Mutating a minibinder against a bacterial toxin

The starting design is a 94-residue minibinder that lays four strands across the helices of a bacterial toxin, with its first strand alongside a strand of the target. Every structure and binding outcome here is a computational prediction, and none comes from an experiment.

The target, possibly one domain of the toxin: MSKKYFLTRKAAIDFENIIKYTLEEWGLNQVSIYQNQLKNRLNAIVTFPDLGRKHPKLTTDIYYVSEGKHYIFYRQCDDGIEILRFLHHQMDIIKHISDEL

The starting binder: MITFKKVEIKGDNFVEVVESLIKEAIKKFKNSKNKVWYAVIEILFKGKLVVLYVRLERDGGKLSMRYLVVTDDKKLKKETKKVAKKLAKEFEAQ

Co-folded model of the target and the binder:
Amino acid sequence: MSKKYFLTRKAAIDFENIIKYTLEEWGLNQVSIYQNQLKNRLNAIVTFPDLGRKHPKLTTDIYYVSEGKHYIFYRQCDDGIEILRFLHHQMDIIKHISDEL
Amino acid sequence: MITFKKVEIKGDNFVEVVESLIKEAIKKFKNSKNKVWYAVIEILFKGKLVVLYVRLERDGGKLSMRYLVVTDDKKLKKETKKVAKKLAKEFEAQ
Repeated sequence: MSKKYFLTRKAAIDFENIIKYTLEEWGLNQVSIYQNQLKNRLNAIVTFPDLGRKHPKLTTDIYYVSEGKHYIFYRQCDDGIEILRFLHHQMDIIKHISDEL
Repeated sequence: MITFKKVEIKGDNFVEVVESLIKEAIKKFKNSKNKVWYAVIEILFKGKLVVLYVRLERDGGKLSMRYLVVTDDKKLKKETKKVAKKLAKEFEAQ
């Protein structure tokens, strides 16, 4: 049985905002490139969930990886992985994640 | 759930294919227990790239659909939005 990746509502909104930003700043071709890279990154996480790093100030079940200029925060669940947030590298991670925890 | 699909339309049936792709995403969402489903659909039609993002949600018994159409072609953008708007109305009325 293949593992699945699930989105929280906030992660879905984060993703939409990244797409809009990418279109505005770099154009349509870069949107296509980014979504393909994201697809590949999510498939890697689903296959090897412990590839991500842990943040010392977050709970031990939260992992993250980089993709482009964004971090993908996730945790493992019974059926796969749950994507918690997509945050730009420059954002205050603790500030923006603590509201979810 | 997020899914990615790439489709090349070689005929003249852009509107029909877009409608079919959105209906497929709706069907998969309805057959799942997910509260959020995000379908990313990349379409190549006559050398033009159209990327359609569809967010399907359920909250209790209420269904909602949001969509984003990304393309340089104003005509295809309008046609895709028109199809998505129609299907969103039908989906949310259920």

In the middle of the interface, binder Ile2, Tyr38, Val40 and Tyr53 gather around target Phe15. Binder Arg55 and Glu57 form salt bridges with target Glu16 and Arg9, respectively, while the fourth strand reaches target Lys20, Leu23 and Leu28. Each mutant is made from, and compared with, the best design so far, which we call the template. All mutations are in the binder.

We begin with Val40 to Ser, on the second strand, where the valine rests against target Phe15. This variant is predicted to bind far more weakly than the template. It has no reliable pose, and the likely trouble is a small polar group replacing hydrophobic cover beside an aromatic ring.

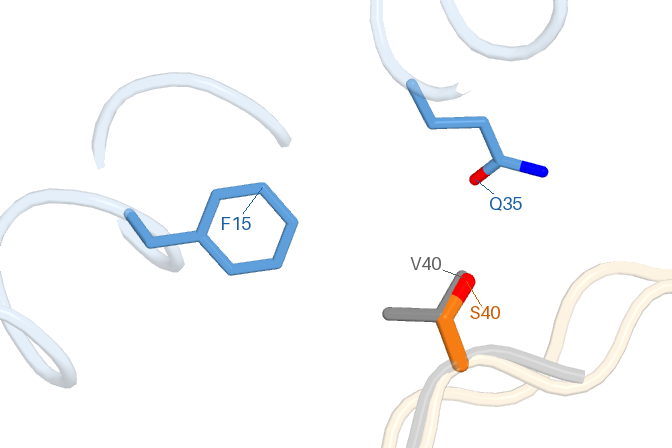
Val40 to Ser, laid onto the template's pose near target Phe15 and Gln35, with the old side chain gray, the new one orange and target residues blue. Only one of the repeated predictions is pictured each time, with dashes for its possible hydrogen bonds; the description keeps to bonds found in a majority of the models.

Next come two loop mutations, Asn34 to Asp and Asp72 to Phe, at residues touching target Phe6 and Leu28, respectively. The change seems to hurt predicted binding badly. With no trustworthy pose to inspect, we cannot divide the blame between the new charge and the new ring.

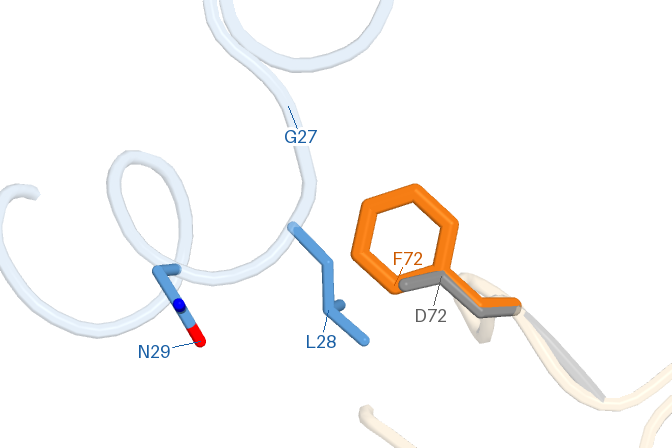
Asp72 to Phe, laid onto the template's pose near target Gly27, Leu28 and Asn29.

Phe4 to Glu is paired with Val70 to Trp. The first-strand phenylalanine lies against target Gln35 and Lys39, and the fourth-strand valine against target Leu23 and Leu28. As modelled, the pair underperforms the template. Its placement is uncertain, and either lost aromatic packing or the tryptophan's bulk could be responsible.

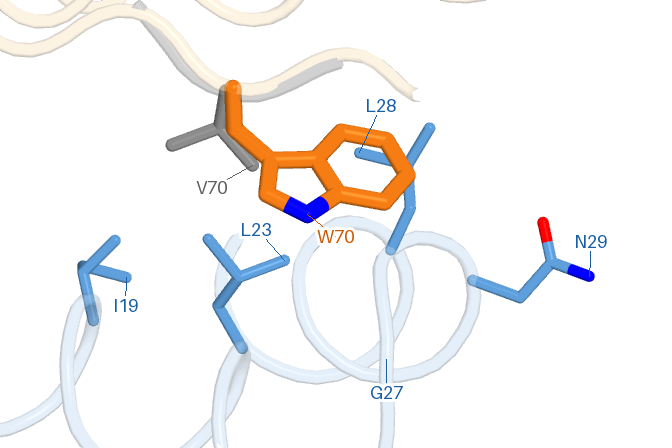
Val70 to Trp, laid onto the template's pose near target Ile19, Leu23 and Leu28.

Met1 to Tyr alters a contact with target Lys4, and its partner, Glu42 to Leu, replaces a second-strand residue hydrogen-bonded to target Ser32 and Gln35. This mutant is expected to bind more weakly than the template. No dependable pose emerges. A leucine side chain cannot make those hydrogen bonds, though this pair alone does not isolate the cause.

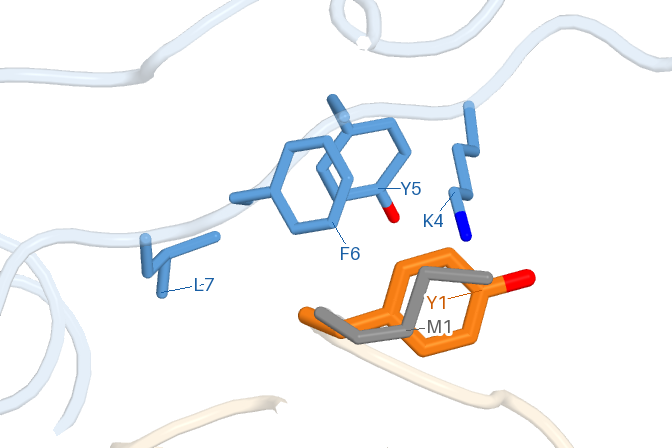
Met1 to Tyr, with target Lys4, Tyr5, Phe6 and Leu7.

Val51 to His changes a third-strand residue that only grazes target Leu28 and Gln35. It seems to make little difference to predicted binding, and the template stays. The histidine finds no lasting contact and the binder sits differently, so the tie does not show that histidine fits the original arrangement.

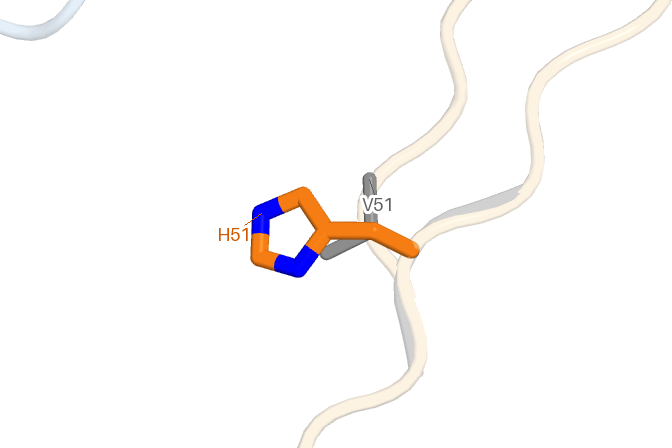
Val51 to His, with the old binder laid onto the new pose and no target residue near enough to draw.

Now Glu42 to Leu comes alone, again replacing the partner of target Ser32 and Gln35. In the prediction it falls below the template, with no well-defined pose. The leucine is therefore enough to do harm, probably because it leaves a polar patch without its hydrogen-bond acceptor.

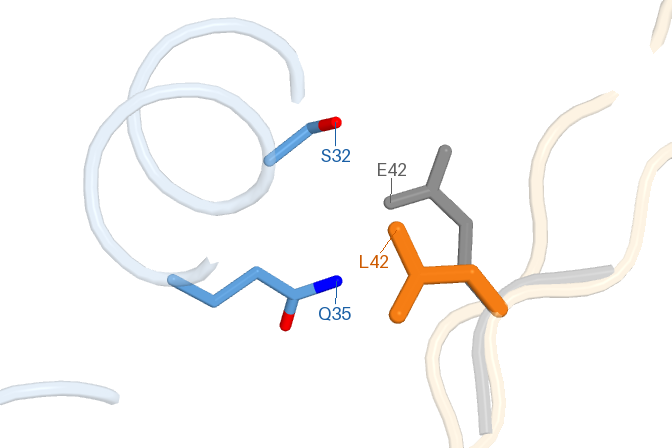
Glu42 to Leu, laid onto the template's pose near target Ser32 and Gln35.

Glu57 to Gln puts an amide in place of the third-strand acid that pairs with target Arg9. The variant is predicted to bind more weakly than the template, and it cannot be placed reliably. Since glutamine is nearly the same size and still forms hydrogen bonds, the charge itself appears to matter.

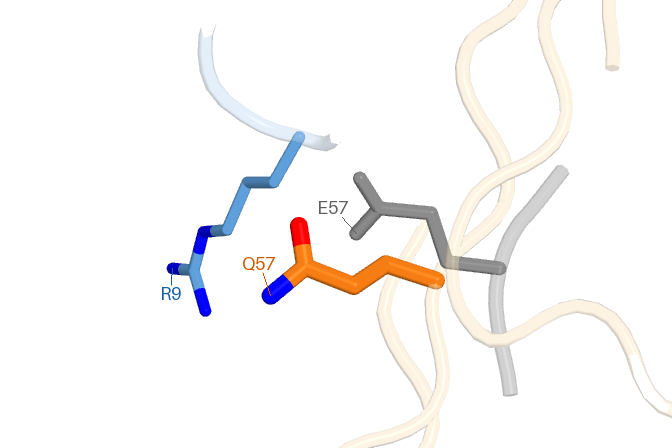
Glu57 to Gln, with target Arg9.

Val40 to Lys and Glu57 to Ile together alter the contact with target Phe15 and the salt bridge to target Arg9. The change seems to damage modelled binding severely and leaves the pose unresolved. Plausibly it puts a charge where hydrophobic packing is wanted while removing one that had a partner.

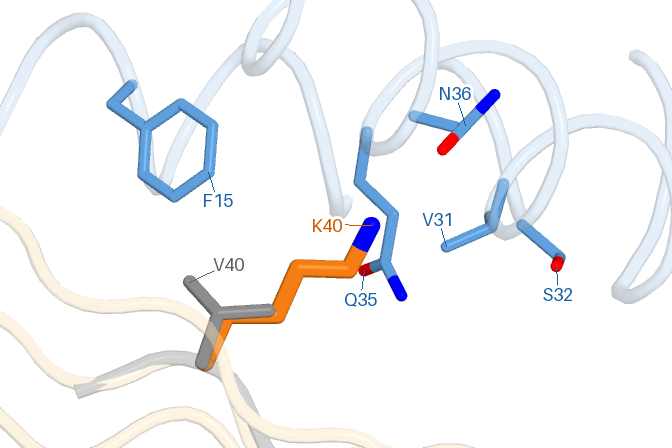
Val40 to Lys, laid onto the template's pose near target Phe15, Val31 and Gln35.

The next mutant combines Glu42 to Thr, at the hydrogen bonds to target Ser32 and Gln35, with Val51 to Tyr, at the light contact with target Leu28 and Gln35. Its computed standing is below the template's. There is no firm pose, but threonine may be a poor substitute for the carboxylate, or tyrosine may crowd the site.

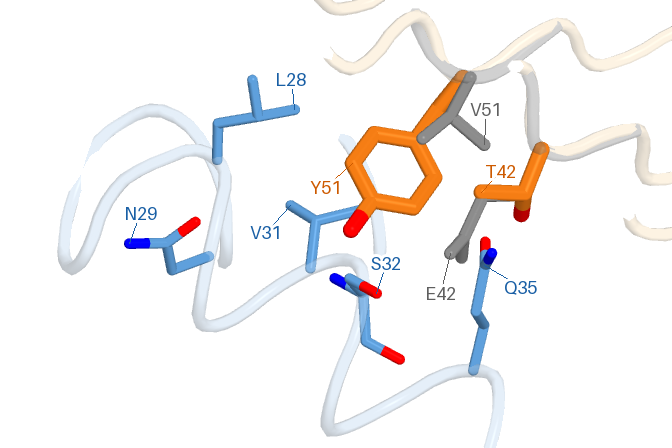
Glu42 to Thr and Val51 to Tyr, laid onto the template's pose near target Leu28, Ser32 and Gln35.

Glu42 to Ser offers target Ser32 and Gln35 a hydroxyl in place of the carboxylate. This variant is expected to bind far more weakly than the template, and its pose is unreliable. Polarity alone is apparently insufficient, with serine lacking both the reach and the charge of glutamate.

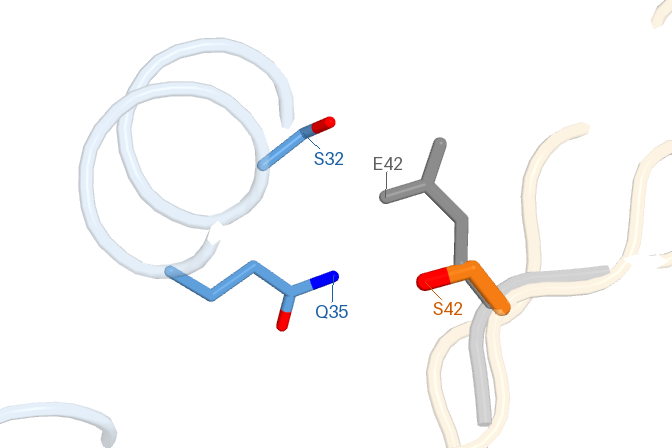
Glu42 to Ser, laid onto the template's pose near target Ser32 and Gln35.

Val36 to Leu lengthens a second-strand residue that leans on target Arg9. The change seems to help predicted binding greatly, and this mutant becomes the template. Leucine keeps the same partner, while binder Tyr38 gains a hydrogen bond to target Glu16. Binder Ile2 and Val70 lose touch with target Phe15 and Leu28, respectively. The longer side chain may fit the arginine's aliphatic stem better and reseat the sheet, though the contacts hardly explain so large a gain.

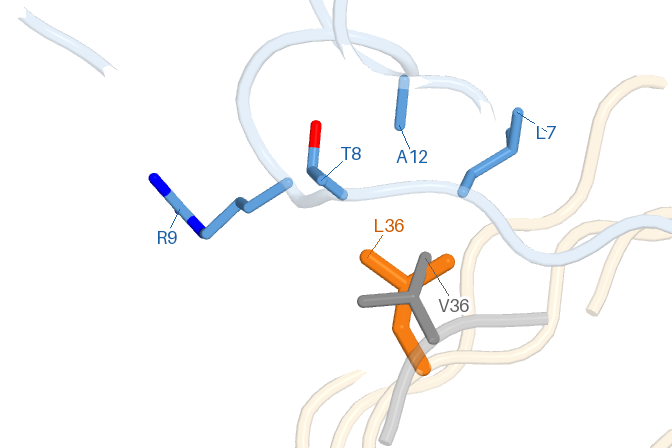
Val36 to Leu, with target Leu7, Thr8, Arg9 and Ala12.

Asn34 to Leu comes with Arg66 to Phe. The loop asparagine now only brushes target Phe6, and the fourth-strand arginine has no steady partner. As modelled, the pair outperforms the template, and both mutations are carried forward. The leucine sits against target Phe6 and the phenylalanine against target Glu16. Binder Phe4 and Val40 pick up contacts with target Gln35, which loses its hydrogen bond to binder Glu42. Added nonpolar packing is the likely benefit, but either mutation could supply it.

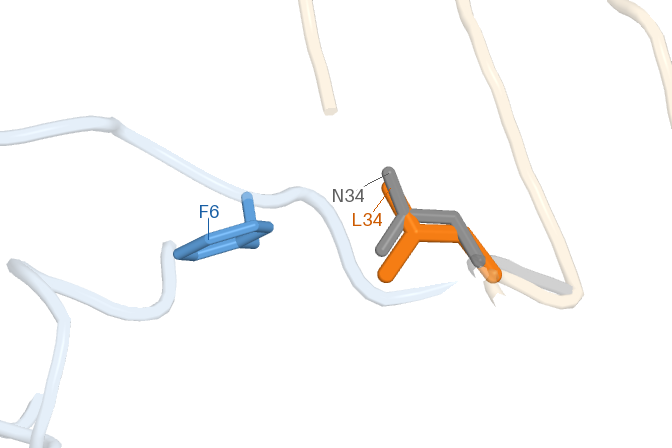
Asn34 to Leu, with target Phe6.

Tyr38 to Leu and Tyr53 to Trp change the middle strands. The first tyrosine covers target Leu7, Ala12, Phe15 and Glu16, and the second covers target Phe15, Ile19 and Gln35, each hydrogen-bonding to the last residue named. The variant is predicted to bind more weakly than the template. Tryptophan keeps its predecessor's contacts and adds target Glu16, but leucine reaches only target Leu7. Among other shifts, target Phe15 trades binder Val40 for binder Ile2. Lost coverage at position 38 is the likelier cause.

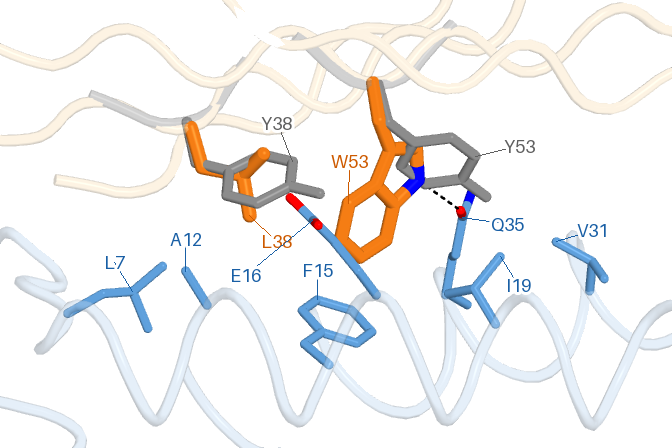
Tyr38 to Leu and Tyr53 to Trp, with target Leu7, Phe15, Glu16, Ile19 and Gln35.

Phe4 to Glu returns, now with Arg55 to Ile. The phenylalanine touches target Tyr5, Gln35 and Lys39, while the third-strand arginine pairs with target Glu16 close to the like charge of target Arg9. The change seems to hurt predicted binding greatly, and no credible pose remains. Losing both the ring and the salt bridge presumably outweighs any relief of repulsion.

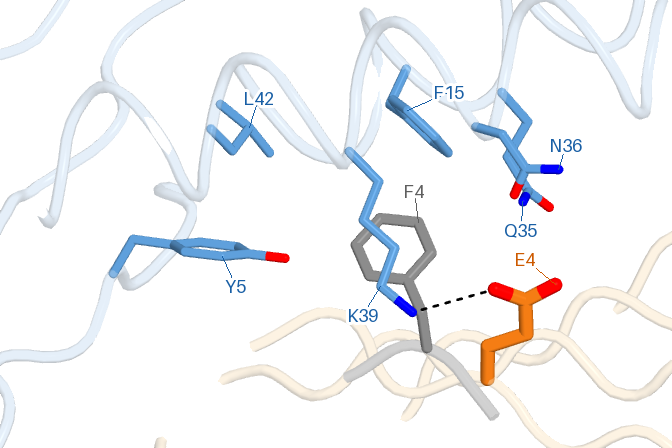
Phe4 to Glu, with target Tyr5, Gln35 and Lys39.

Tyr38 to Phe and Arg55 to Asn alter the residues that give target Glu16 a hydrogen bond and a salt bridge. In the prediction, the pair trails the template. Phenylalanine preserves the ring's packing without the hydrogen bond, and asparagine scarcely reaches target Ala12 and Glu16. Binder Phe4 and Phe66 also slip off target Gln35 and Glu16, respectively. Depriving the target's carboxylate of both polar partners probably accounts for the loss.

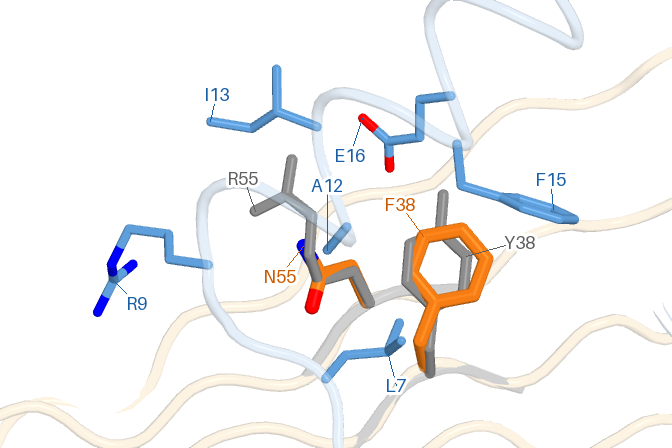
Tyr38 to Phe and Arg55 to Asn, with target Arg9, Ala12, Phe15 and Glu16.

Next are Ile2 to Phe and Leu68 to Met. The isoleucine touches target Tyr5 and Leu7, with a backbone hydrogen bond to the former, and the fourth-strand leucine touches target Lys20. This variant is expected to bind more strongly than the template and takes its place. Phenylalanine keeps the old contacts and extends to target Phe15, Leu42 and Ile83, while methionine spreads over target Glu16, Ile19 and Lys20. Both seem to fill available space, so neither gets sole credit.

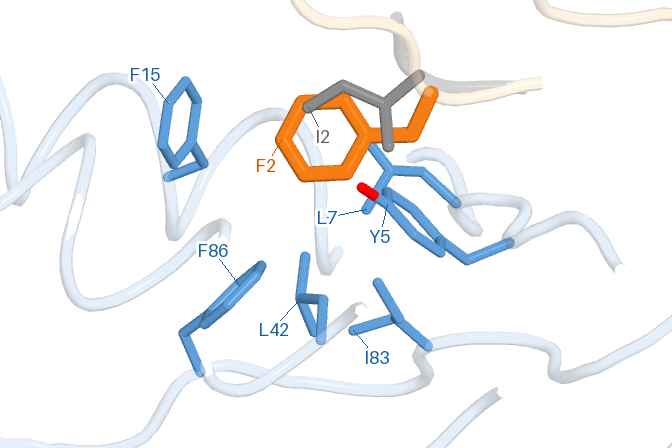
Ile2 to Phe, with target Tyr5, Leu7, Phe15, Leu42 and Ile83.

Glu42 to Asp shortens the acid bonded to target Ser32, and Phe66 to Tyr adds a hydroxyl to the ring on target Glu16. The change seems to leave predicted binding about the same and is not kept. Aspartate bonds to target Gln35 instead, binder Phe4 loses that glutamine, and the tyrosine has no stable contact. Given the earlier substitutions at position 42, keeping a carboxylate may matter more than its exact partner.

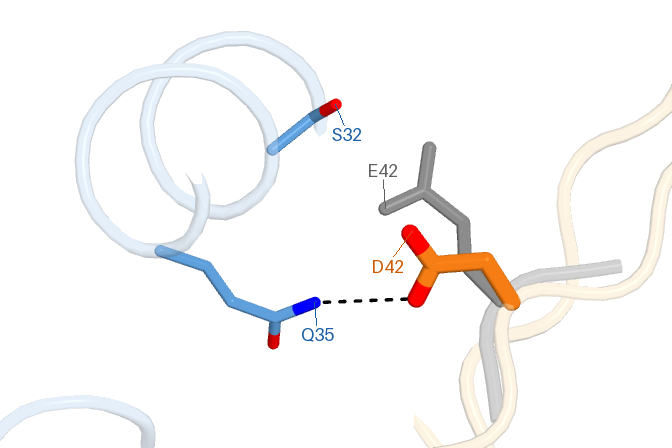
Glu42 to Asp, with target Ser32 and Gln35.

Tyr38 to Lys replaces the ring over target Leu7, Ala12, Phe15 and Glu16, while Val70 to Ile enlarges the residue on target Leu23. As computed, the pair falls far below the template. Yet both keep their packing partners, and lysine forms a salt bridge with target Glu16, so the contacts do not explain the drop. Perhaps a flexible, charged chain is costly on this largely hydrophobic patch, although the isoleucine cannot be cleared.

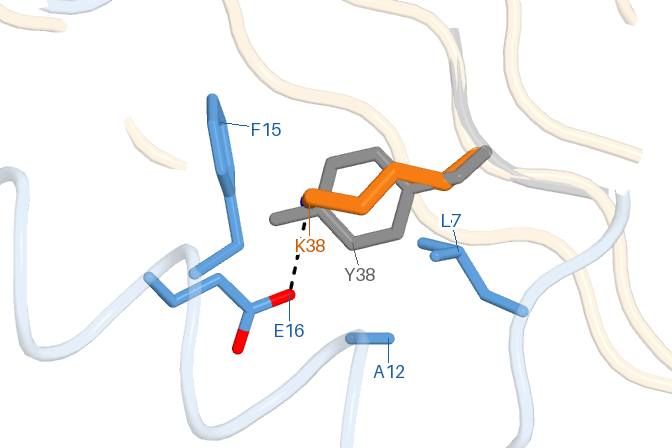
Tyr38 to Lys, with target Leu7, Ala12, Phe15 and Glu16.

Tyr53 to His puts a smaller ring where tyrosine meets target Phe15 and Ile19 and hydrogen-bonds to target Gln35. The variant is predicted to bind on par with the template, which stays. Histidine preserves those interactions, probably explaining the tolerance. Binder Phe2 and Phe4 gain contact with target Leu38, while target Glu16 loses its hydrogen bond from binder Tyr38 and its contact with binder Phe66.

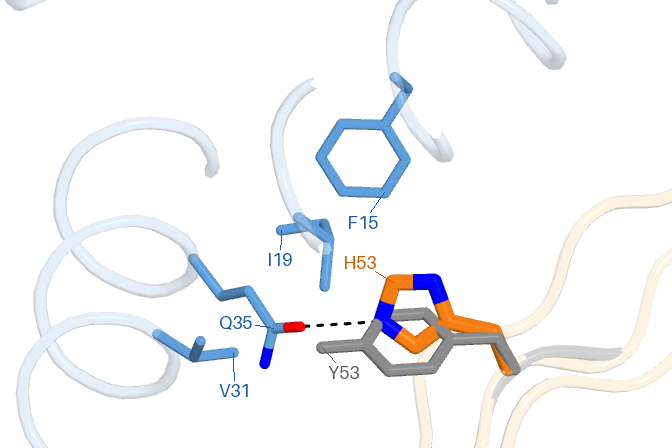
Tyr53 to His, with target Phe15, Ile19, Val31 and Gln35.

The best design thus carries Ile2 to Phe, Asn34 to Leu, Val36 to Leu, Arg66 to Phe and Leu68 to Met. It is predicted to bind far better than the start, with a confidently modelled interface.

Its sequence: MFTFKKVEIKGDNFVEVVESLIKEAIKKFKNSKLKLWYAVIEILFKGKLVVLYVRLERDGGKLSMFYMVVTDDKKLKKETKKVAKKLAKEFEAQ

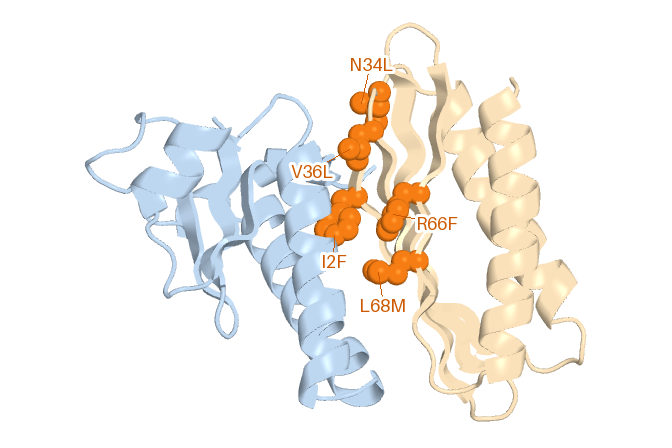
The final complex, with the target pale blue, the binder pale orange and side chains that differ from the start as orange spheres.

Against this target, the predictions favor fuller hydrophobic packing around a preserved set of polar contacts. Leucine at binder position 36, against target Arg9, is the one gain traced to a single mutation. Binder Phe2, reaching toward target Leu42 and Ile83, is favored together with binder Met68 along the helix. Binder Leu34 on target Phe6 is favored together with binder Phe66, though the latter's contact appears dispensable. Around target Phe15, the binder does well with valine at 40, tyrosine at 38, and a hydrogen-bonding ring, tyrosine or histidine, at 53.

The predictions also favor an acid at binder position 42 facing target Ser32 and Gln35, and glutamate at 57 facing target Arg9. They argue against neutralizing either acid or putting a polar residue at 40. On evidence from paired mutations only, they also discourage giving up the binder's rings at 4 and 38, or the salt bridge from binder Arg55 to target Glu16.